The target was an endonuclease/exonuclease/phosphatase domain-containing protein from the catfish family Bagridae, or possibly a single domain of it. Its site was formed mainly by strands and a neighbouring helix, and the binder was a nanobody.

Target sequence: MTQFHGAGGSWATVGRRSRRGRRVHRQREKRKGKSVGLRIGTLNVGTMTGKGRELADMMERRKVDILCVQETRWKGSKARSIGAGFKLFYYAVDSKRNGVGVVLKEEFVRNVLEVKRVSDRVMSLKLEFEGVMNVVSGYAPQVGCELEEKERFWSELDEVMESIPTGERW

Starting nanobody: QVQLVESGGGLVQPRGSLRLSCAASGFTSSIYFMSWYRQAPGKEREMVSTIFIEDGDTNYSDSVKGRFTISRDNAKNTVYLHMNSLKPEDTAVYYCNAITDYGSPWGQGTQVTVSS

All structures and binding effects here were predicted by a model, and none was observed in an experiment.

The site combined hydrophobic residues (Ala79, Phe89, Val109, Val112, Val115) with basic ones (Lys78, Arg80, Lys87, Arg110, Arg117) and acidic ones such as Glu106. Each step edited the reference, meaning the best nanobody so far, beginning with the starting design.

In step 1, F33Y with D101E did not appreciably alter predicted binding. Binder Tyr33 traded packing on target Phe89 and Val112 for a hydrogen bond to Glu106. Binder Glu101 kept the salt bridge to target Arg117 and added a backbone hydrogen bond with Val115. Neither edit was carried forward.

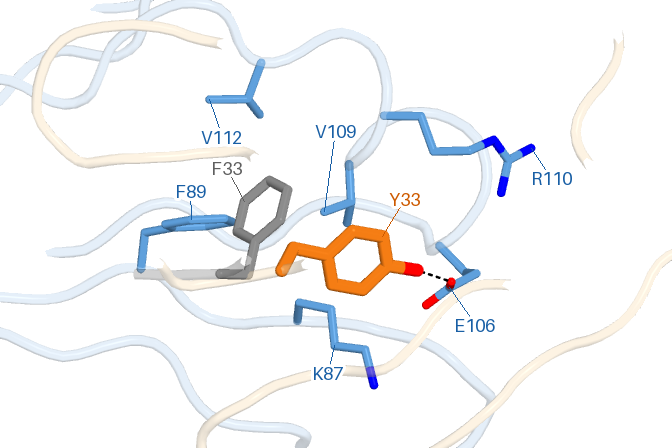
F33Y, with the old side chain gray, the new one orange, and target residues including Phe89, Glu106 and Val109 blue. Here and below, any dashes link polar atoms that lie close in one sampled model; the text counts only contacts that most of the models share.

For the Y32F and I99L variant of step 2, modelled affinity held steady. Without its hydroxyl, binder residue 32 packed against target Arg117 instead of hydrogen bonding to it, while binder Leu99 spread along target Val112 to Val115. The extra packing may only have offset the lost bond, and the reference stood.

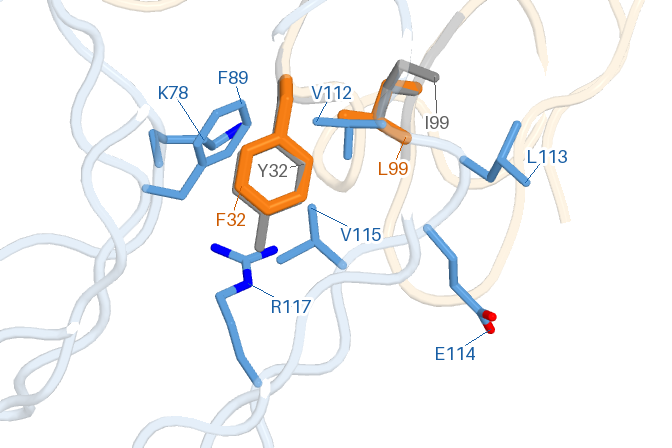
Y32F and I99L near target Phe89, Val115 and Arg117.

Where I53V and S104L were made in step 3, predicted affinity slipped. Binder Ile53 had lacked a steady contact, whereas Ser104 had hydrogen bonded to the backbone of target Leu113, which a leucine side chain cannot do. The variant could not be placed reliably on the target, so that explanation remained an inference.

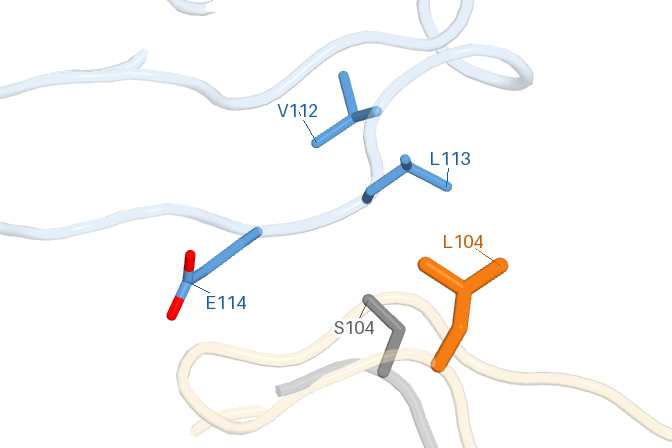
S104L beside target Val112, Leu113 and Glu114.

In step 4, I31R with I99L reduced computed binding and left the pose uncertain. Since I99L had been tolerated in step 2, suspicion fell on bringing arginine toward a basic site, although binder Ile31 had no regular contact to explain the loss.

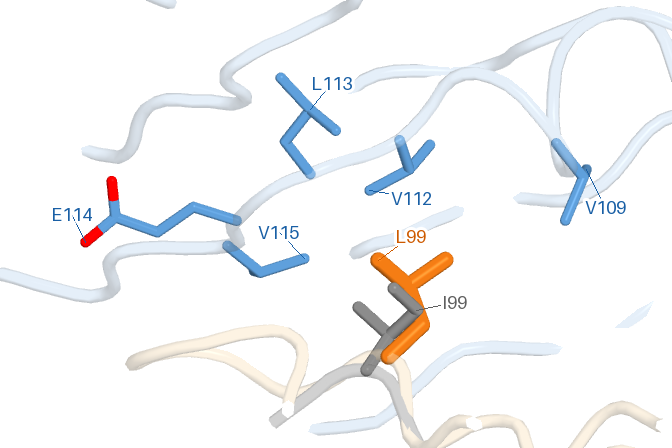
I99L overlaid on the reference pose, near target Val112 to Val115.

For step 5's D55H and D101E variant, expected affinity declined, and no dependable complex emerged. Binder Asp55 had hydrogen bonded to both the backbone and side chain of target Ser81, an arrangement that a bulkier histidine might not reproduce. D101E could also have contributed.

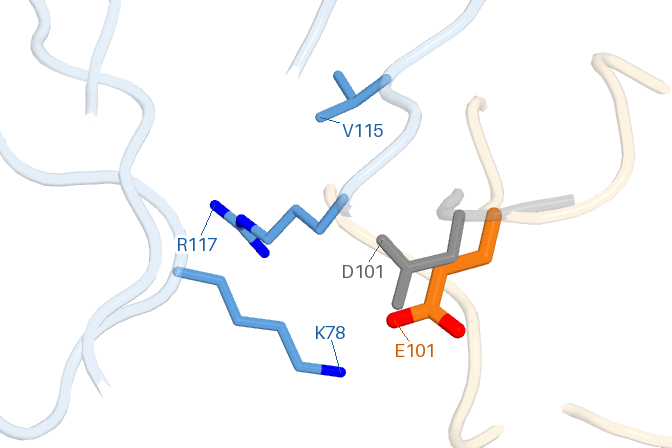
D101E with target Lys78, Val115 and Arg117.

Where step 6 introduced D101F and G103V, modelled affinity fell, with no clear binding mode. Phenylalanine could not keep the salt bridge to target Arg117. Binder Gly103 had no steady partner, but valine may have restricted the backbone of its loop, CDR3.

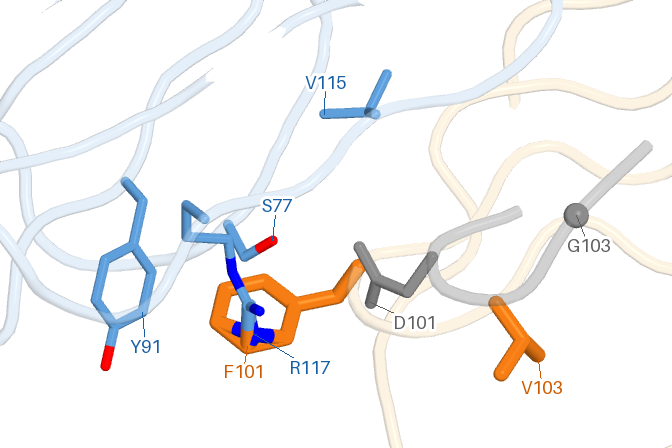
D101F and G103V near target Ser77, Val115 and Arg117.

In step 7, T100G left predicted binding essentially unchanged. Threonine and glycine alike only grazed target Val115, so this binder side chain appeared to contribute little. The edit was not kept.

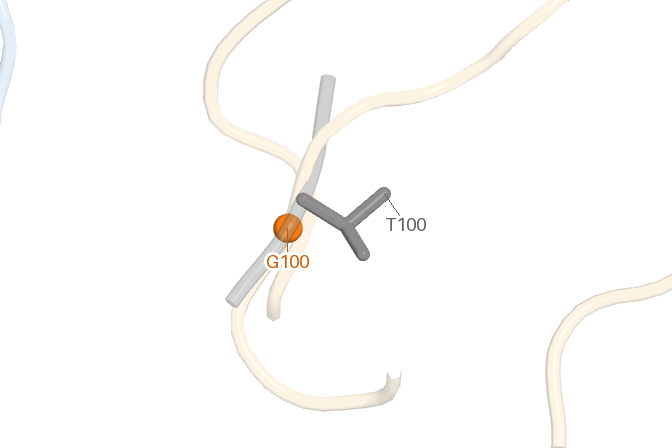
T100G, with no target residue near enough to be drawn.

For the F52L and D101E variant of step 8, computed affinity declined. In CDR2, binder Phe52 had rested against target Ala79, Lys87 and Val109. Leucine perhaps covered that surface less well than a flat ring, though the second edit and an unresolved pose prevented a firm conclusion.

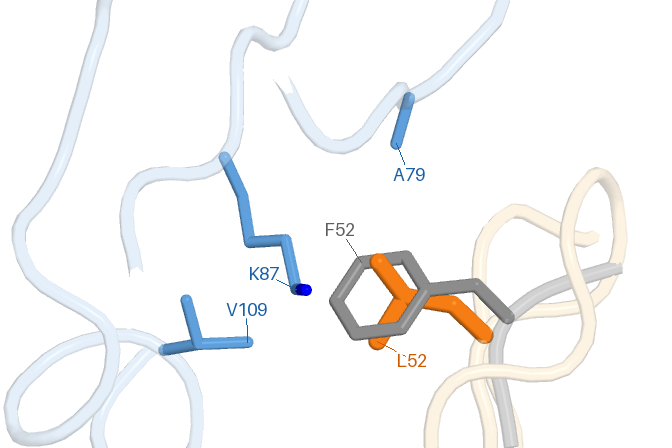
F52L against target Ala79, Lys87 and Val109.

Where Y32L and F52L were combined in step 9, predicted affinity slipped, and the model found no convincing placement. Binder Leu32 could not replace tyrosine's hydrogen bond to target Arg117, and the ring at binder position 52 was again missing. Either change could have mattered.

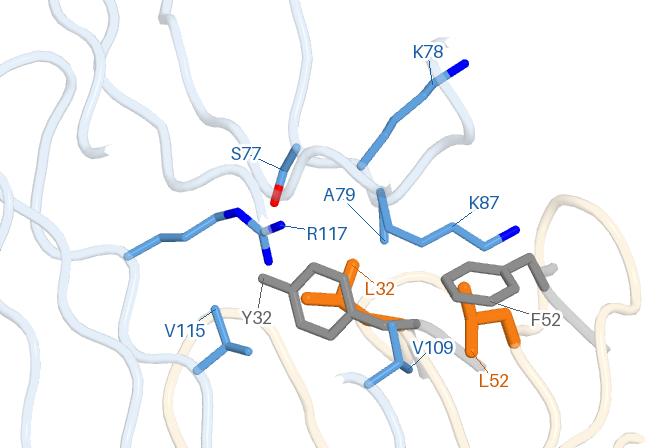
Y32L and F52L near target Ala79, Lys87 and Arg117.

In step 10, D55L with S104L weakened modelled binding. Both edits removed side chains that had hydrogen bonded to the target's backbone, at Ser81 and Leu113 respectively. Leucine plausibly left those polar groups unsatisfied, but the new geometry was too uncertain to tell.

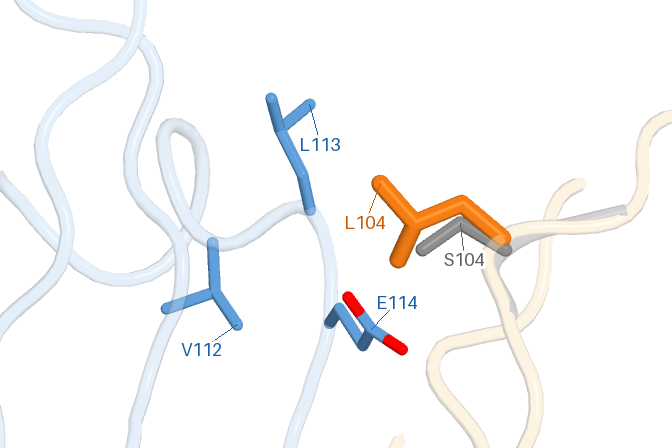
S104L overlaid on the reference pose, beside target Val112 to Glu114.

For step 11's D57L and D101Q variant, expected affinity dropped, without a trustworthy pose. The edits removed the salt bridges to target Lys87 and Arg117 together, apparently with too little in return.

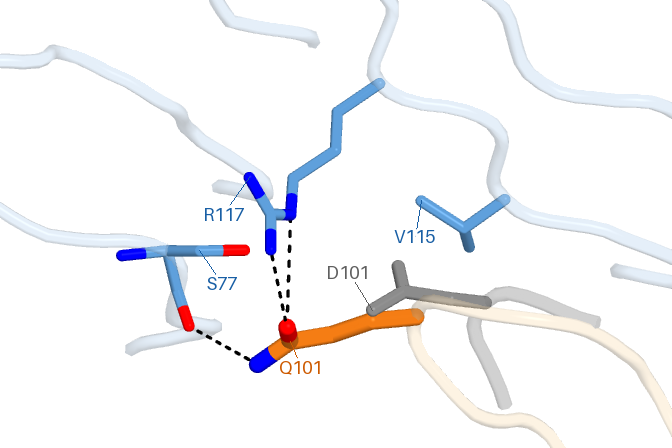
D101Q with target Ser77, Val115 and Arg117.

Where D57N was made alone in step 12, predicted affinity slipped, and the binder's position became doubtful. Asparagine is about the size of aspartate but uncharged, so it probably gave up the salt bridge to target Lys87 without adding compensating surface.

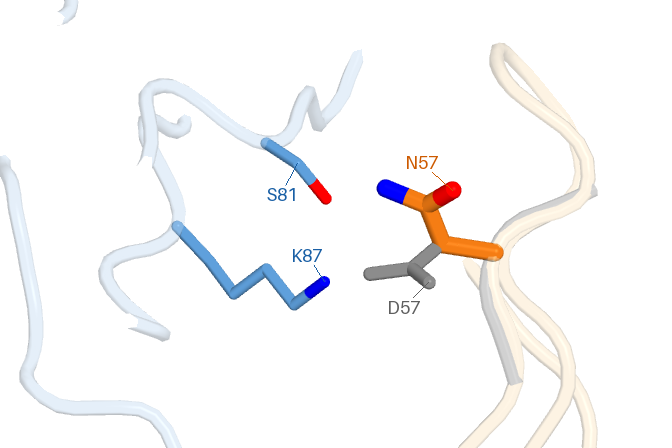
D57N overlaid on the reference pose, near target Ser81 and Lys87.

In step 13, I31Q with D57N reduced computed binding, again with no reliable structure. Glutamine at binder position 31 evidently did not make up for the missing charge opposite target Lys87. The starting design was still the reference.

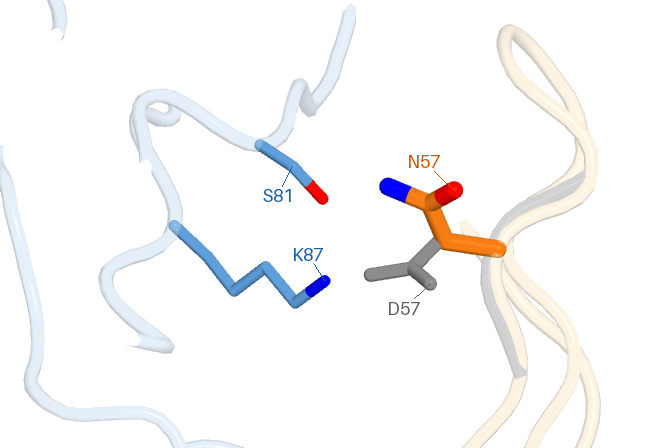
D57N from this variant, laid onto the reference pose by target Ser81 and Lys87.

For the F33Y variant of step 14, predicted affinity improved. The new hydroxyl hydrogen bonded to target Glu106, and the ring lay against the helix at Glu106, Val109 and Arg110, leaving Phe89 and Val112. Binder Asp101 and Gly103 gained backbone hydrogen bonds with target Val115 and Leu113, while binder Tyr32 lost its packing on Val115 and binder Ser104 its bond to Leu113.

Tyrosine seemed to suit a spot where hydrophobic surface met a carboxylate, and the comparison with step 1 suggested that D101E had masked the benefit. This variant became the reference.

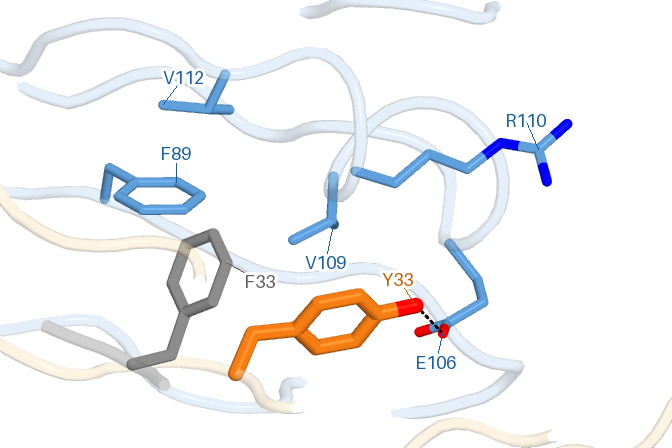
F33Y among target Phe89, Glu106, Val109 and Arg110.

Where Y32D and D57W were added in step 15, modelled affinity climbed sharply. In CDR1, binder Asp32 turned the hydrogen bond with target Arg117 into a salt bridge and also bonded to the backbone of Ala79. Binder Asp57 had paired with target Lys87 but sat close to the like charge of Glu106. Tryptophan removed that apparent repulsion and packed across target Lys87, Glu106 and Val109. Its broad ring may have repaid the lost salt bridge as asparagine, and perhaps leucine, could not.

Elsewhere, binder Tyr33 moved from target Arg110 toward Phe89, and both it and binder Asn59 lost their hydrogen bonds to target Glu106. The gain could not be divided between the edits, and both entered the reference.

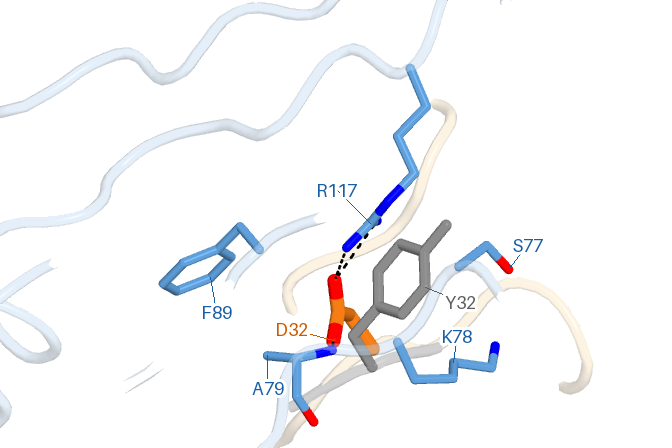
Y32D near target Lys78, Ala79 and Arg117, with the old binder laid onto the new pose.

In step 16, I99M with D101Q boosted predicted binding. In the reference, binder Ile99 had touched only target Val115, whereas the longer, flexible methionine also reached Val112 and Leu113. Binder Gln101 gave up the salt bridge to target Arg117 but packed against it and hydrogen bonded to Ser77. That charge was possibly dispensable now that binder Asp32 paired with the same arginine, a partner absent in step 11. Binder Trp57 also gained a hydrogen bond to target Glu106. Both edits were carried forward, their separate contributions unknown.

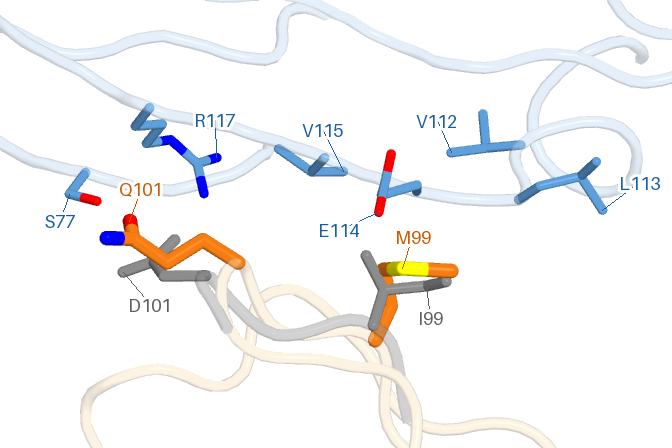
I99M and D101Q with target Ser77, Val112, Leu113, Val115 and Arg117.

For the F52Y and E54Y variant of step 17, computed affinity declined steeply, and no credible pose remained. Binder Glu54 had formed a salt bridge with target Arg80 and a hydrogen bond with Tyr90, and tyrosine removed its charge while adding bulk. A hydroxyl at binder position 52 may also have fitted poorly near target Ala79 and Val109. Neither edit was kept.

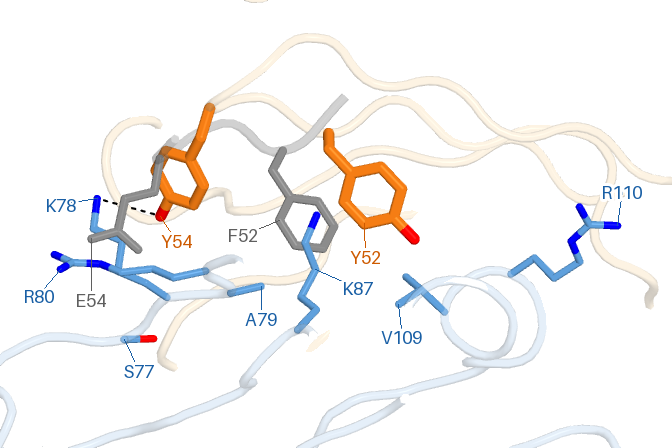
F52Y and E54Y near target Ala79, Arg80, Lys87 and Val109.

The best design was therefore that of step 16, carrying Y32D, F33Y, D57W, I99M and D101Q. It was predicted to bind far better than the start, with a confidently modelled interface.

Final nanobody: QVQLVESGGGLVQPRGSLRLSCAASGFTSSIDYMSWYRQAPGKEREMVSTIFIEDGWTNYSDSVKGRFTISRDNAKNTVYLHMNSLKPEDTAVYYCNAMTQYGSPWGQGTQVTVSS

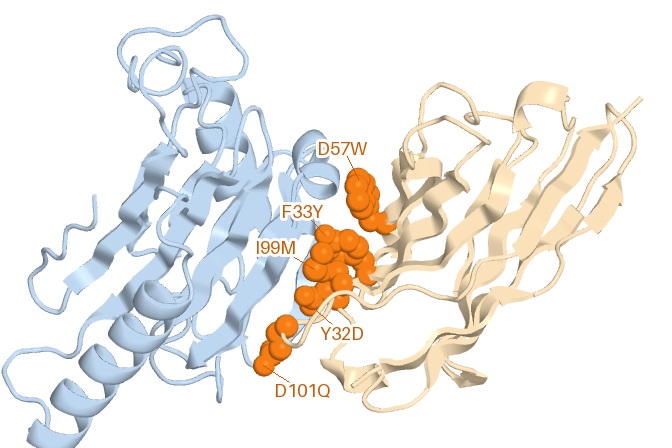
The final complex, with the target pale blue, the binder pale orange, and side chains changed from the start as orange spheres.

Overall, the predictions favored a binder that met the target's arginines with acids and covered its hydrophobic surface with large side chains. Binder Asp32 and Glu54 paired with target Arg117 and Arg80, while binder Asp55 held target Ser81. The binder's aromatic Tyr33, Phe52 and Trp57 gathered around target Val109. In CDR3, a flexible hydrophobic residue at 99 and a neutral polar one at 101 were favored together once Asp32 was present, and the side chain at 100 mattered little.

The predictions disfavored removing the charge at binder position 57 without adding broad packing. They also argued against replacing binder Phe52, Glu54 or Asp55, or putting leucine at 104, although those warnings came only from paired edits.